# Reading the interface between a minibinder and a WXG100 protein

The binder covers a long, mostly helical surface on its target, a WXG100 family type VII secretion target from Brachybacterium. Aliphatic side chains line this surface, aromatic ones cluster toward one end, and polar and charged groups border it.

Target sequence: MKKGMNPEAVDQMATQITDAADQANEAYQRVLARVQEFDWTGEDRDRYVSEFESTVGQAVQQLVQQAQDLSERASKNASEQRDASA

Starting binder sequence: SEKEMRKLKEYAQFAKELKDAGDDAKALIKIARKLAKKLPQYKKRVDKVADNDDLSDDQKAVKLEMIIAEIILDGFIDVLKKLAAQ

Predicted starting complex, target first:
Amino acid sequence: MKKGMNPEAVDQMATQITDAADQANEAYQRVLARVQEFDWTGEDRDRYVSEFESTVGQAVQQLVQQAQDLSERASKNASEQRDASA
Amino acid sequence: SEKEMRKLKEYAQFAKELKDAGDDAKALIKIARKLAKKLPQYKKRVDKVADNDDLSDDQKAVKLEMIIAEIILDGFIDVLKKLAAQ
Repeated sequence: MKKGMNPEAVDQMATQITDAADQANEAYQRVLARVQEFDWTGEDRDRYVSEFESTVGQAVQQLVQQAQDLSERASKNASEQRDASA
Repeated sequence: SEKEMRKLKEYAQFAKELKDAGDDAKALIKIARKLAKKLPQYKKRVDKVADNDDLSDDQKAVKLEMIIAEIILDGFIDVLKKLAAQ
């Protein structure tokens, strides 16, 4: 968030980032529940679930952390610009 | 960075579509093929499931849900990394 945008536009971007990350996390959680409940008859259930969590689940954790970090940086930048304008 | 924010919104919309599709194999095939058209590196994996006559609709659905979730999350992470670098 280094474009020198006005503070209100930066706050809107931070909100959009966290909203988008929340939607992706919700989609992941619903798919995880489906994968855990699915009858993997004739297939190795533990391997499928473990592979999904270790790849996609770790990606979700990384997504949430990166979205939070960017949102916090954006909010701090917006607050500093408001203070500078006071 | 309007380009990166636009991509973020697109991935958020796909996450919403994934949630709305539930376990509907036909809807999930449509979503997966839209993503594969935009991201051709996933086309082979999507087609392997969607065109596999040996899979039931339920098997197609759960496998496509996993693939779609992976594509969306990888795309989100890539966009967030680009935003953080700006």

The 86-residue minibinder meets the target through its helices 1 and 4. None of these binders has been made or tested, so all structures and binding effects are computed predictions.

Each variant adds swaps to the template, the best design so far, and is compared with it. Swaps always name binder positions, and they carry forward only when a variant becomes the template.

## Helix 1 and the chain ends

Is the E2I+K16L variant a weaker or stronger partner for the target?

Result: Weaker, the prediction suggests. In binder helix 1, Glu2 has no lasting contact with the target and Lys16 only grazes target Gln23. Both swaps replace a charge with a greasy side chain, but the variant cannot be placed reliably on the target, so contacts do not explain the decline.

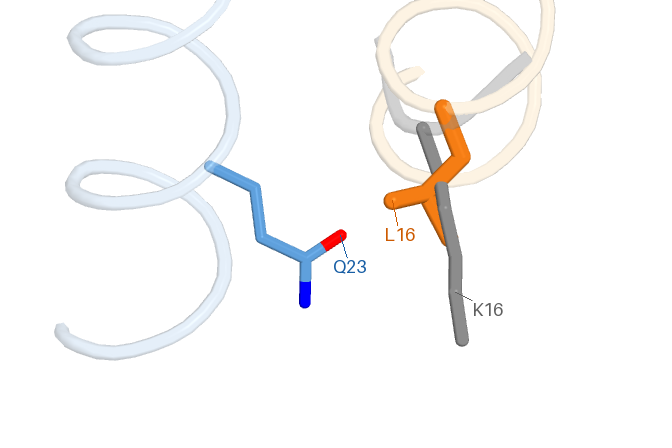
K16L is shown near target Gln23, with the old side chain gray, the new one orange and the target residue blue. Here and below, any dashes link polar atoms that lie close in one sampled model; the discussion ignores those that don't recur across predictions.

Does S1W+A84L improve complementarity at the interface?

Result: No, predicted binding worsens. Binder Ser1 has no steady partner, and Ala84 lightly brushes target Leu70 and Arg73. Added bulk near the chain ends may be awkward, though the variant's position is too uncertain to tell.

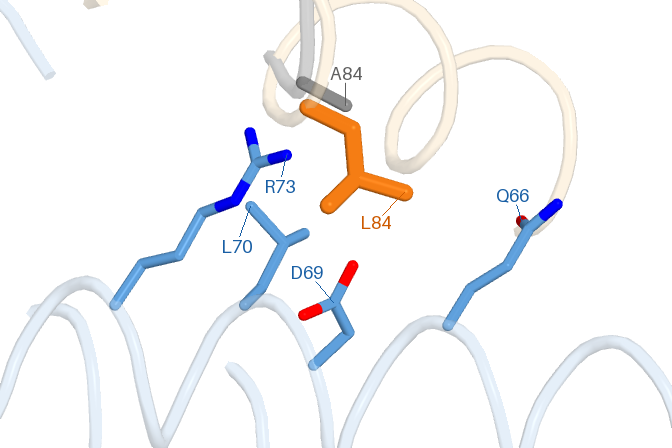
A84L is shown with target Gln66, Asp69, Leu70 and Arg73.

Is L8A+K19G positive, negative, or null for affinity?

Result: Negative, by prediction. Binder Leu8 rests on target Ile17 and Ala20, while binder Lys19 forms a salt bridge with target Glu26 and lies along Ala27 and Arg30. No dependable arrangement emerges for the variant. Trimming both side chains probably costs packing, and glycine may also loosen the helix.

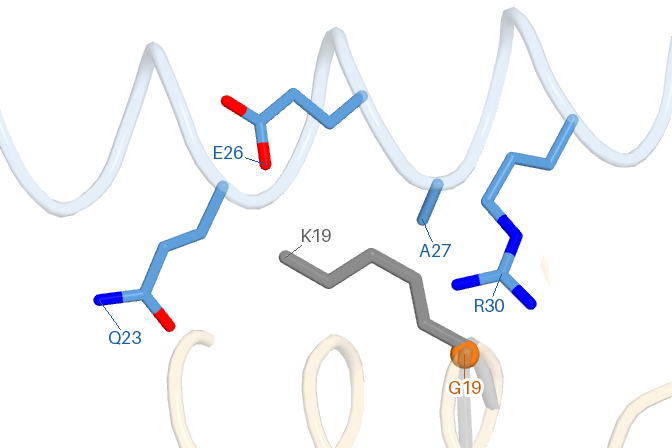
K19G is laid onto the earlier design's pose beside target Gln23, Glu26, Ala27 and Arg30.

## The central faces of helices 1 and 4

Does D74Q+F76M make the binder a weaker or stronger partner?

Result: Much stronger, as modelled. Binder Met76 covers target Ala20, Ala24 and Leu63, as phenylalanine does, and its flexible chain may fit them more easily. Binder Gln74 just reaches target Ala59, where aspartate has no steady contact. Elsewhere, binder Gln86 gains a backbone hydrogen bond with target Met1, and binder Ala69 leaves target Phe52. Neither swap can be credited alone, and both enter the template.

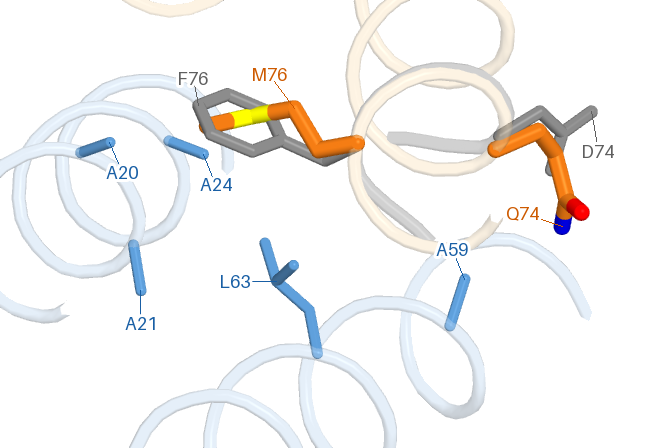
F76M and D74Q are shown among target Ala20, Ala24, Ala59 and Leu63.

Does L18V+E65R improve the fit to the target?

Result: No, computed binding worsens sharply. In the template, binder Leu18 and Glu65 both touch target Val31, and Glu65 pairs with target Arg34. The variant sits differently, with Val18 grazing target Gln66 and Arg65 on target Leu70, near the like-charged Arg73. Repulsion from target Arg34 may disfavor the original placement.

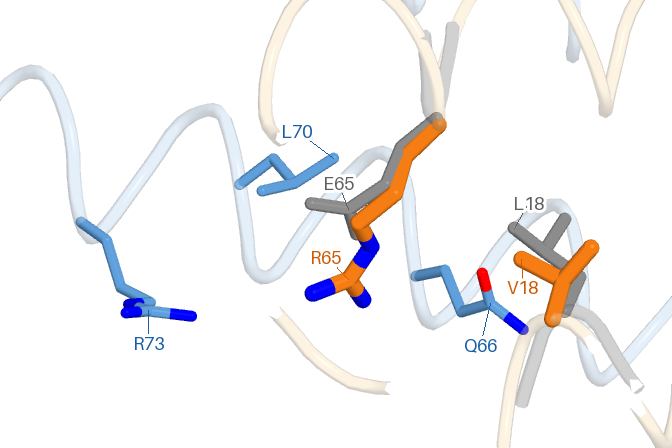
E65R and L18V are shown near target Gln66, Leu70 and Arg73, with the old binder laid onto the new pose.

How does K9Q+A12V rate for affinity: positive, negative, or null?

Result: Positive, the prediction indicates. Binder Val12 keeps alanine's contact with target Ala20 and extends to Gln23, perhaps filling spare room. Binder Gln9 only skims target Gln16, which lysine presses against. Binder Leu73 trades target Tyr28 for Ala24 and Ala59, and binder Leu80 gains target Ile17, so the benefit may be spread out. Both swaps join the template.

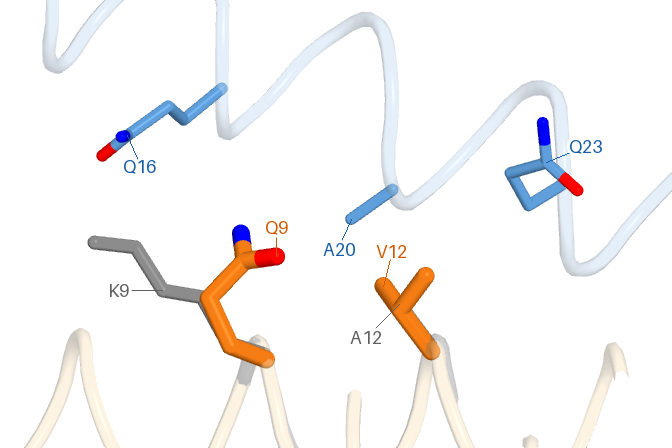
A12V and K9Q are shown with target Gln16, Ala20 and Gln23.

## The end of helix 4 and the polar border

Is L80K+A84S a weaker or stronger partner for the target?

Result: Apparently neither, in the model. Binder Lys80 retains leucine's contacts with target Ile17 and Gln66 but drops Leu63 and Ala67. Binder position 84 exchanges a backbone hydrogen bond to target Arg73 for a faint touch on Met1. Lysine's hydrocarbon stem may partly stand in for leucine. The template stays unchanged.

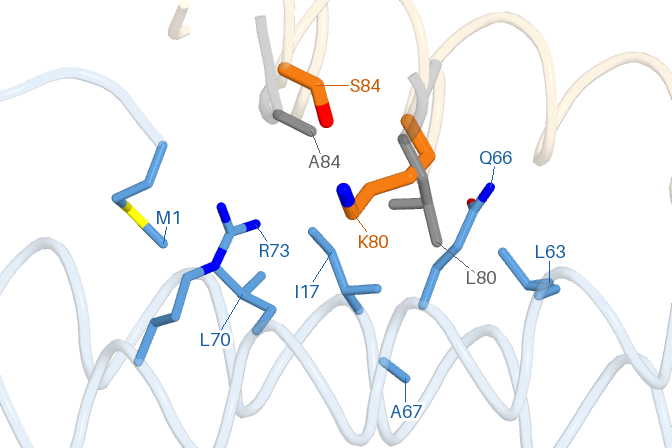
L80K and A84S are shown with target Met1, Ile17, Leu63, Gln66 and Arg73.

Does E65D+L83W make the two surfaces more complementary?

Result: No, binding is predicted to be far worse. Binder Asp65 keeps the salt bridge to target Arg34 and the contact with Val31, but no longer packs along the arginine. Binder position 83 moves from target Leu70 to Met13 and Ile17, while binder Met5 loses target Ile17. Shorter reach, a crowding tryptophan ring or both could be responsible.

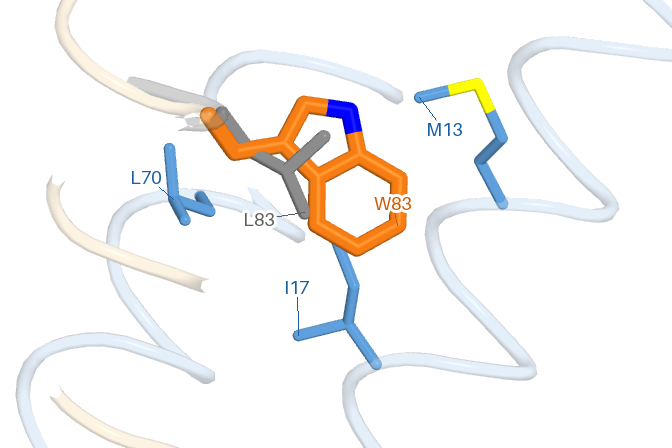
L83W is shown with target Met13, Ile17 and Leu70.

Would you rate K16L+A84V as positive, negative, or null for affinity?

Result: Negative is the expectation. Binder Leu16, like lysine, hardly meets target Gln23. Binder Val84 settles on target Leu70 but lacks alanine's backbone hydrogen bond to Arg73. Binder Leu18 and Lys19 also shed contacts, and these losses may outweigh the new packing.

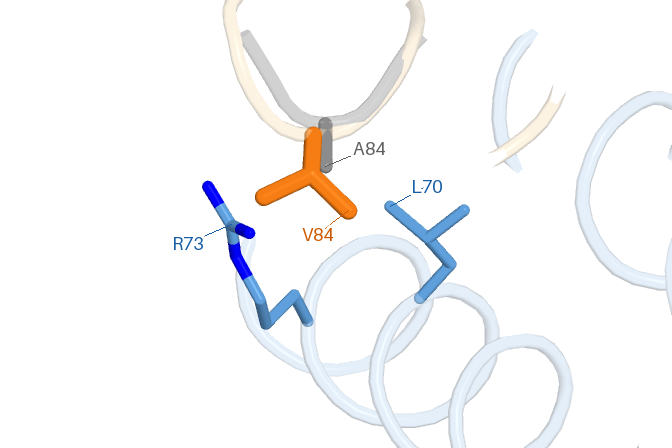
A84V is shown beside target Leu70 and Arg73.

Does A15L+E65F give a weaker or stronger partner?

Result: Far weaker, according to the prediction. Binder Ala15 lightly touches target Gln23 and Ala27, while binder Glu65 lies against target Val31 and Arg34. Both swaps add bulk, and phenylalanine cannot form a salt bridge. Crowding is plausible, but the variant has no trustworthy placement to confirm it.

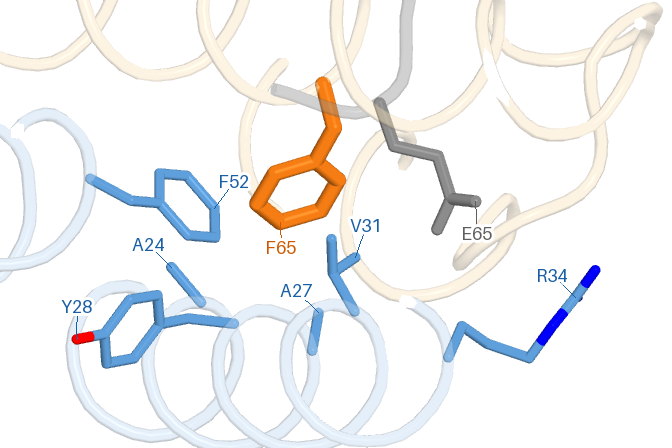
E65F is shown among target Ala27, Tyr28, Val31, Arg34 and Phe52.

## The aromatic cluster and the helix 1 contacts

Does M5V+K63Y improve complementarity with the target?

Result: No, modelled binding falls steeply. Binder Met5 spans target Met13, Gln16 and Ile17, whereas valine reaches only Met13. Binder Tyr63 keeps the hydrogen bond to target Tyr48 and leans on Trp40 and Tyr48, but forfeits lysine's salt bridge with target Glu43. The added aromatic contact does not seem to offset the other changes.

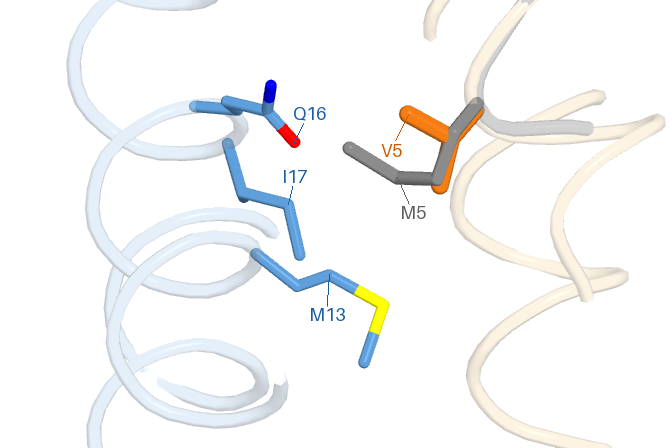
M5V is shown with target Met13, Gln16 and Ile17.

Is the effect of K63H+M66N on affinity positive, negative, or null?

Result: Negative, as computed. Binder Met66 nestles among target Val35, Trp40 and Phe52. Asparagine keeps only Phe52 and adds a hydrogen bond to target Tyr48. Binder His63 meets target Trp40 and Tyr48 but loses the Glu43 salt bridge. A short, polar residue probably suits methionine's oily site poorly, although the swaps are not separated.

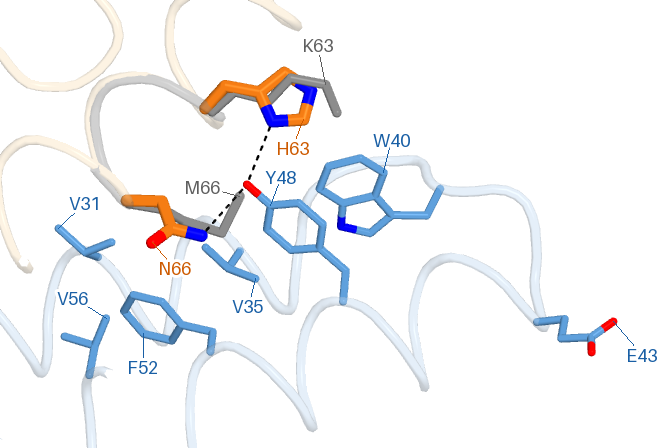
M66N and K63H are shown with target Val35, Trp40, Glu43, Tyr48 and Phe52.

Is the M5I+A50V variant a weaker or stronger partner?

Result: Neither, it appears from the prediction. Binder Ile5 holds target Met13 but releases Gln16 and Ile17. Position 50, in binder helix 3, has no steady contact either way. Valine at position 5 loses the same contacts, so that loss alone seems insufficient to explain M5V+K63Y.

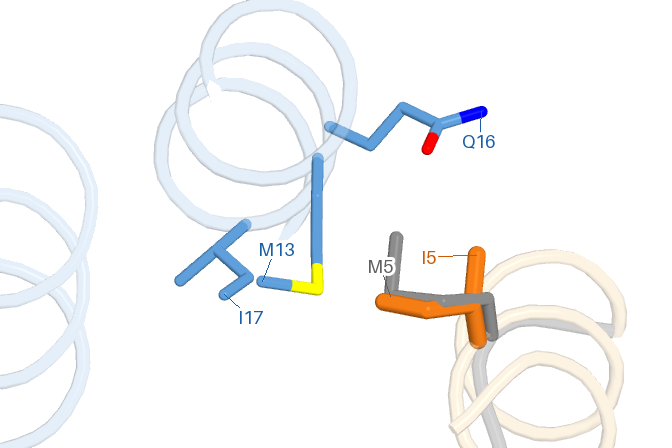
M5I is shown with target Met13, Gln16 and Ile17.

Does K19R+K63M improve the match at the interface?

Result: No, expected binding is about unchanged. Binder Arg19 lies on target Arg30 without lysine's links to Gln23, Glu26 and Ala27. Binder Met63 packs against target Tyr48, replacing polar bonds to Tyr48 and Glu43. The salt bridges of both lysines therefore look dispensable.

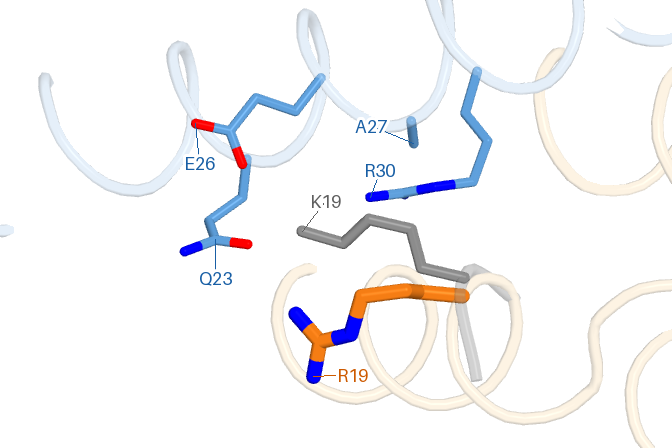
K19R is shown with target Gln23, Glu26, Ala27 and Arg30.

## Along helix 4 and beside the target's arginines

Does D23R+M76Y count as positive, negative, or null for affinity?

Result: Strongly negative, the model suggests. In a binder loop, Arg23 brings positive charge against target Arg34, which aspartate only brushes. Binder Tyr76 keeps target Ala24 and Leu63 but loses Ala20, and helix 1 gives up contacts too. Charge repulsion and a rigid ring on a shallow patch are both plausible causes.

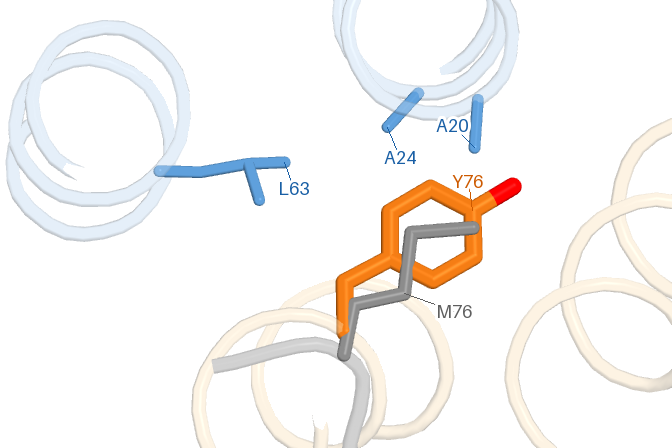
M76Y is shown with target Ala20, Ala24 and Leu63.

Is K19H+L73V a weaker or stronger partner for the target?

Result: Stronger, by prediction. Binder Val73 keeps target Ala59 and Val60, gains Val56, and leaves Ala24 and Leu63. Binder His19 rests on target Arg30 without lysine's polar bonds. Compact valine may seat more neatly here, though its contribution is not isolated. This variant becomes the template.

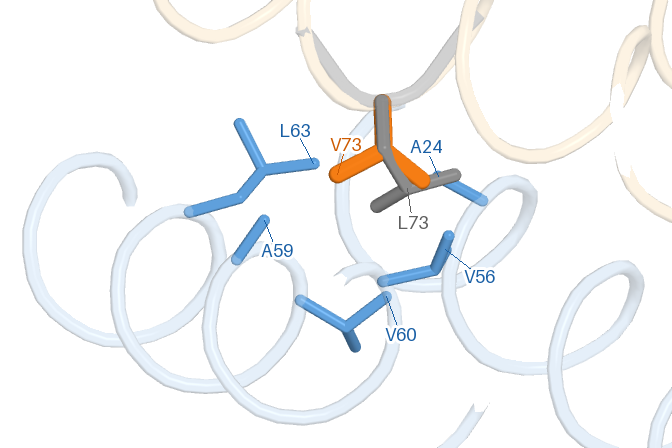
L73V is shown among target Ala24, Val56, Ala59, Val60 and Leu63.

Does E65F+M66A improve complementarity?

Result: No, predicted binding deteriorates greatly. Binder Glu65 pairs with target Arg34, and binder Met66 fits among target Val35, Trp40, Tyr48 and Phe52. The variant finds no convincing position. Alanine presumably leaves a hollow that the neighboring phenylalanine cannot make up for.

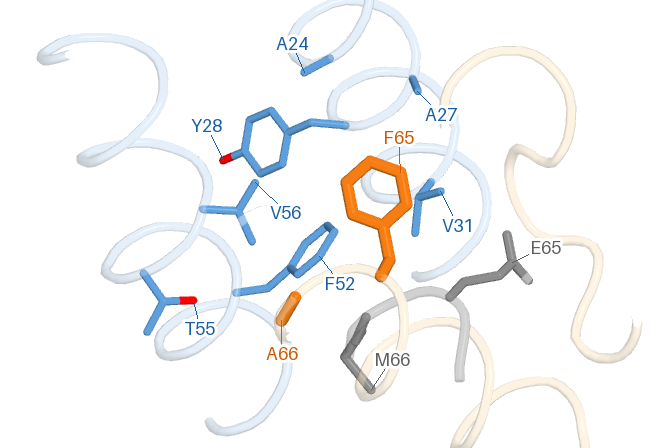
E65F and M66A are shown with target Tyr28, Val31, Phe52 and Val56.

Is H19K+E65Q positive, negative, or null for affinity?

Result: Most likely null, as modelled. Binder Gln65 keeps target Val31 but loses Arg34, which instead forms a salt bridge with binder Asp23, possibly compensating. Binder Lys19 lies on target Arg30 as histidine does, despite the like charges. Neither swap is kept.

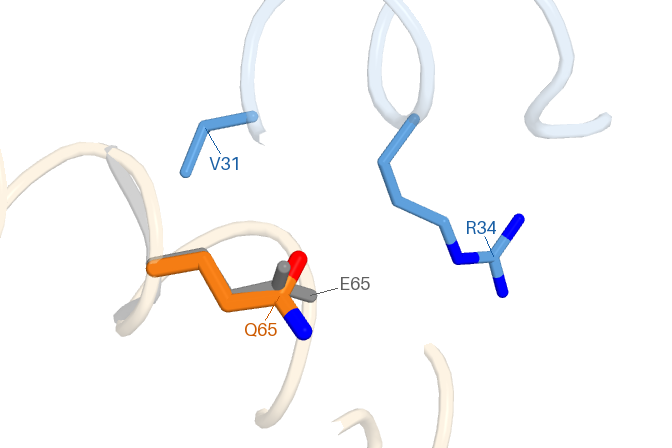
E65Q is shown beside target Val31 and Arg34.

Does D58A+L83K make a weaker or stronger partner?

Result: Apparently neither, with predicted binding about level. Binder position 58 still touches target Phe38, and binder position 83 still touches target Leu70. These contacts may need only a little hydrocarbon surface, which old and new residues alike supply.

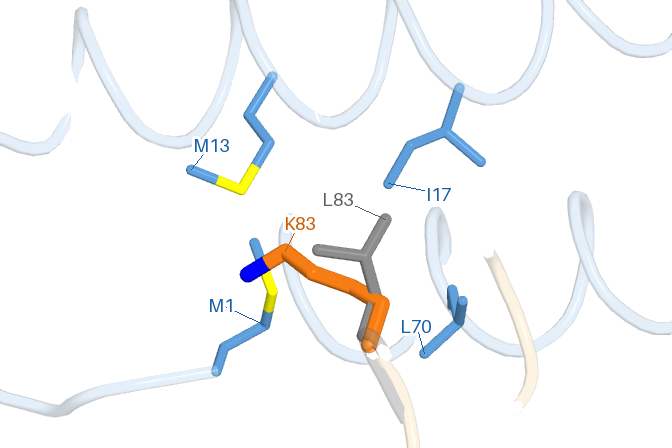
L83K is shown with target Met1, Met13, Ile17 and Leu70.

## The whole interface

The best design overall carries K9Q+A12V+K19H+L73V+D74Q+F76M. Its interface is confidently modelled, and it is predicted to bind far better than the start.

Final binder sequence: SEKEMRKLQEYVQFAKELHDAGDDAKALIKIARKLAKKLPQYKKRVDKVADNDDLSDDQKAVKLEMIIAEIIVQGMIDVLKKLAAQ

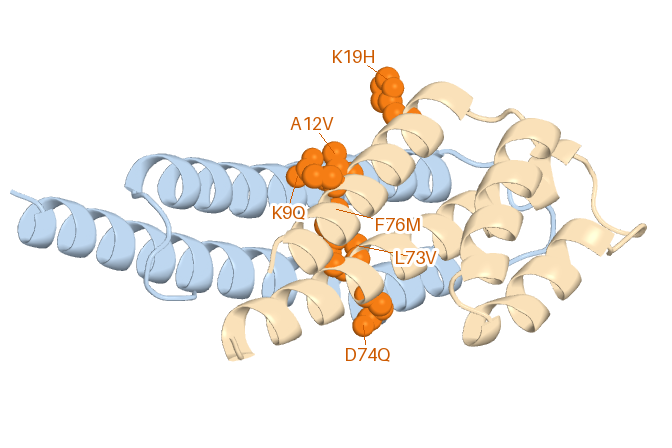
The final complex shows the target in pale blue and the binder in pale orange, with side chains that differ from the start as orange spheres.

The predictions favor a hydrophobic stripe along binder helix 4. Val62 and a long, nonpolar Met66 meet the target's aromatic cluster, compact Val73 covers target Val56, Ala59 and Val60, and flexible Met76 lies over target Ala20, Ala24 and Leu63. Binder Ile77 and Leu80 extend the stripe, while Met5, Leu8 and Val12 add aliphatic packing from helix 1. Beside target Val31 and Arg34, binder position 65 does best with glutamate or the similarly sized glutamine. There is more latitude at binder positions 19 (histidine, lysine or arginine), 58 (aspartate or alanine), 63 (lysine or methionine), and 80 and 83 (leucine or lysine).

Because the swaps come in pairs, each single-position preference is an inference. With that caution, the predictions favor avoiding aromatic rings at binder positions 63, 65, 76 and 83, small or polar residues at 66, and positive charge facing target Arg34.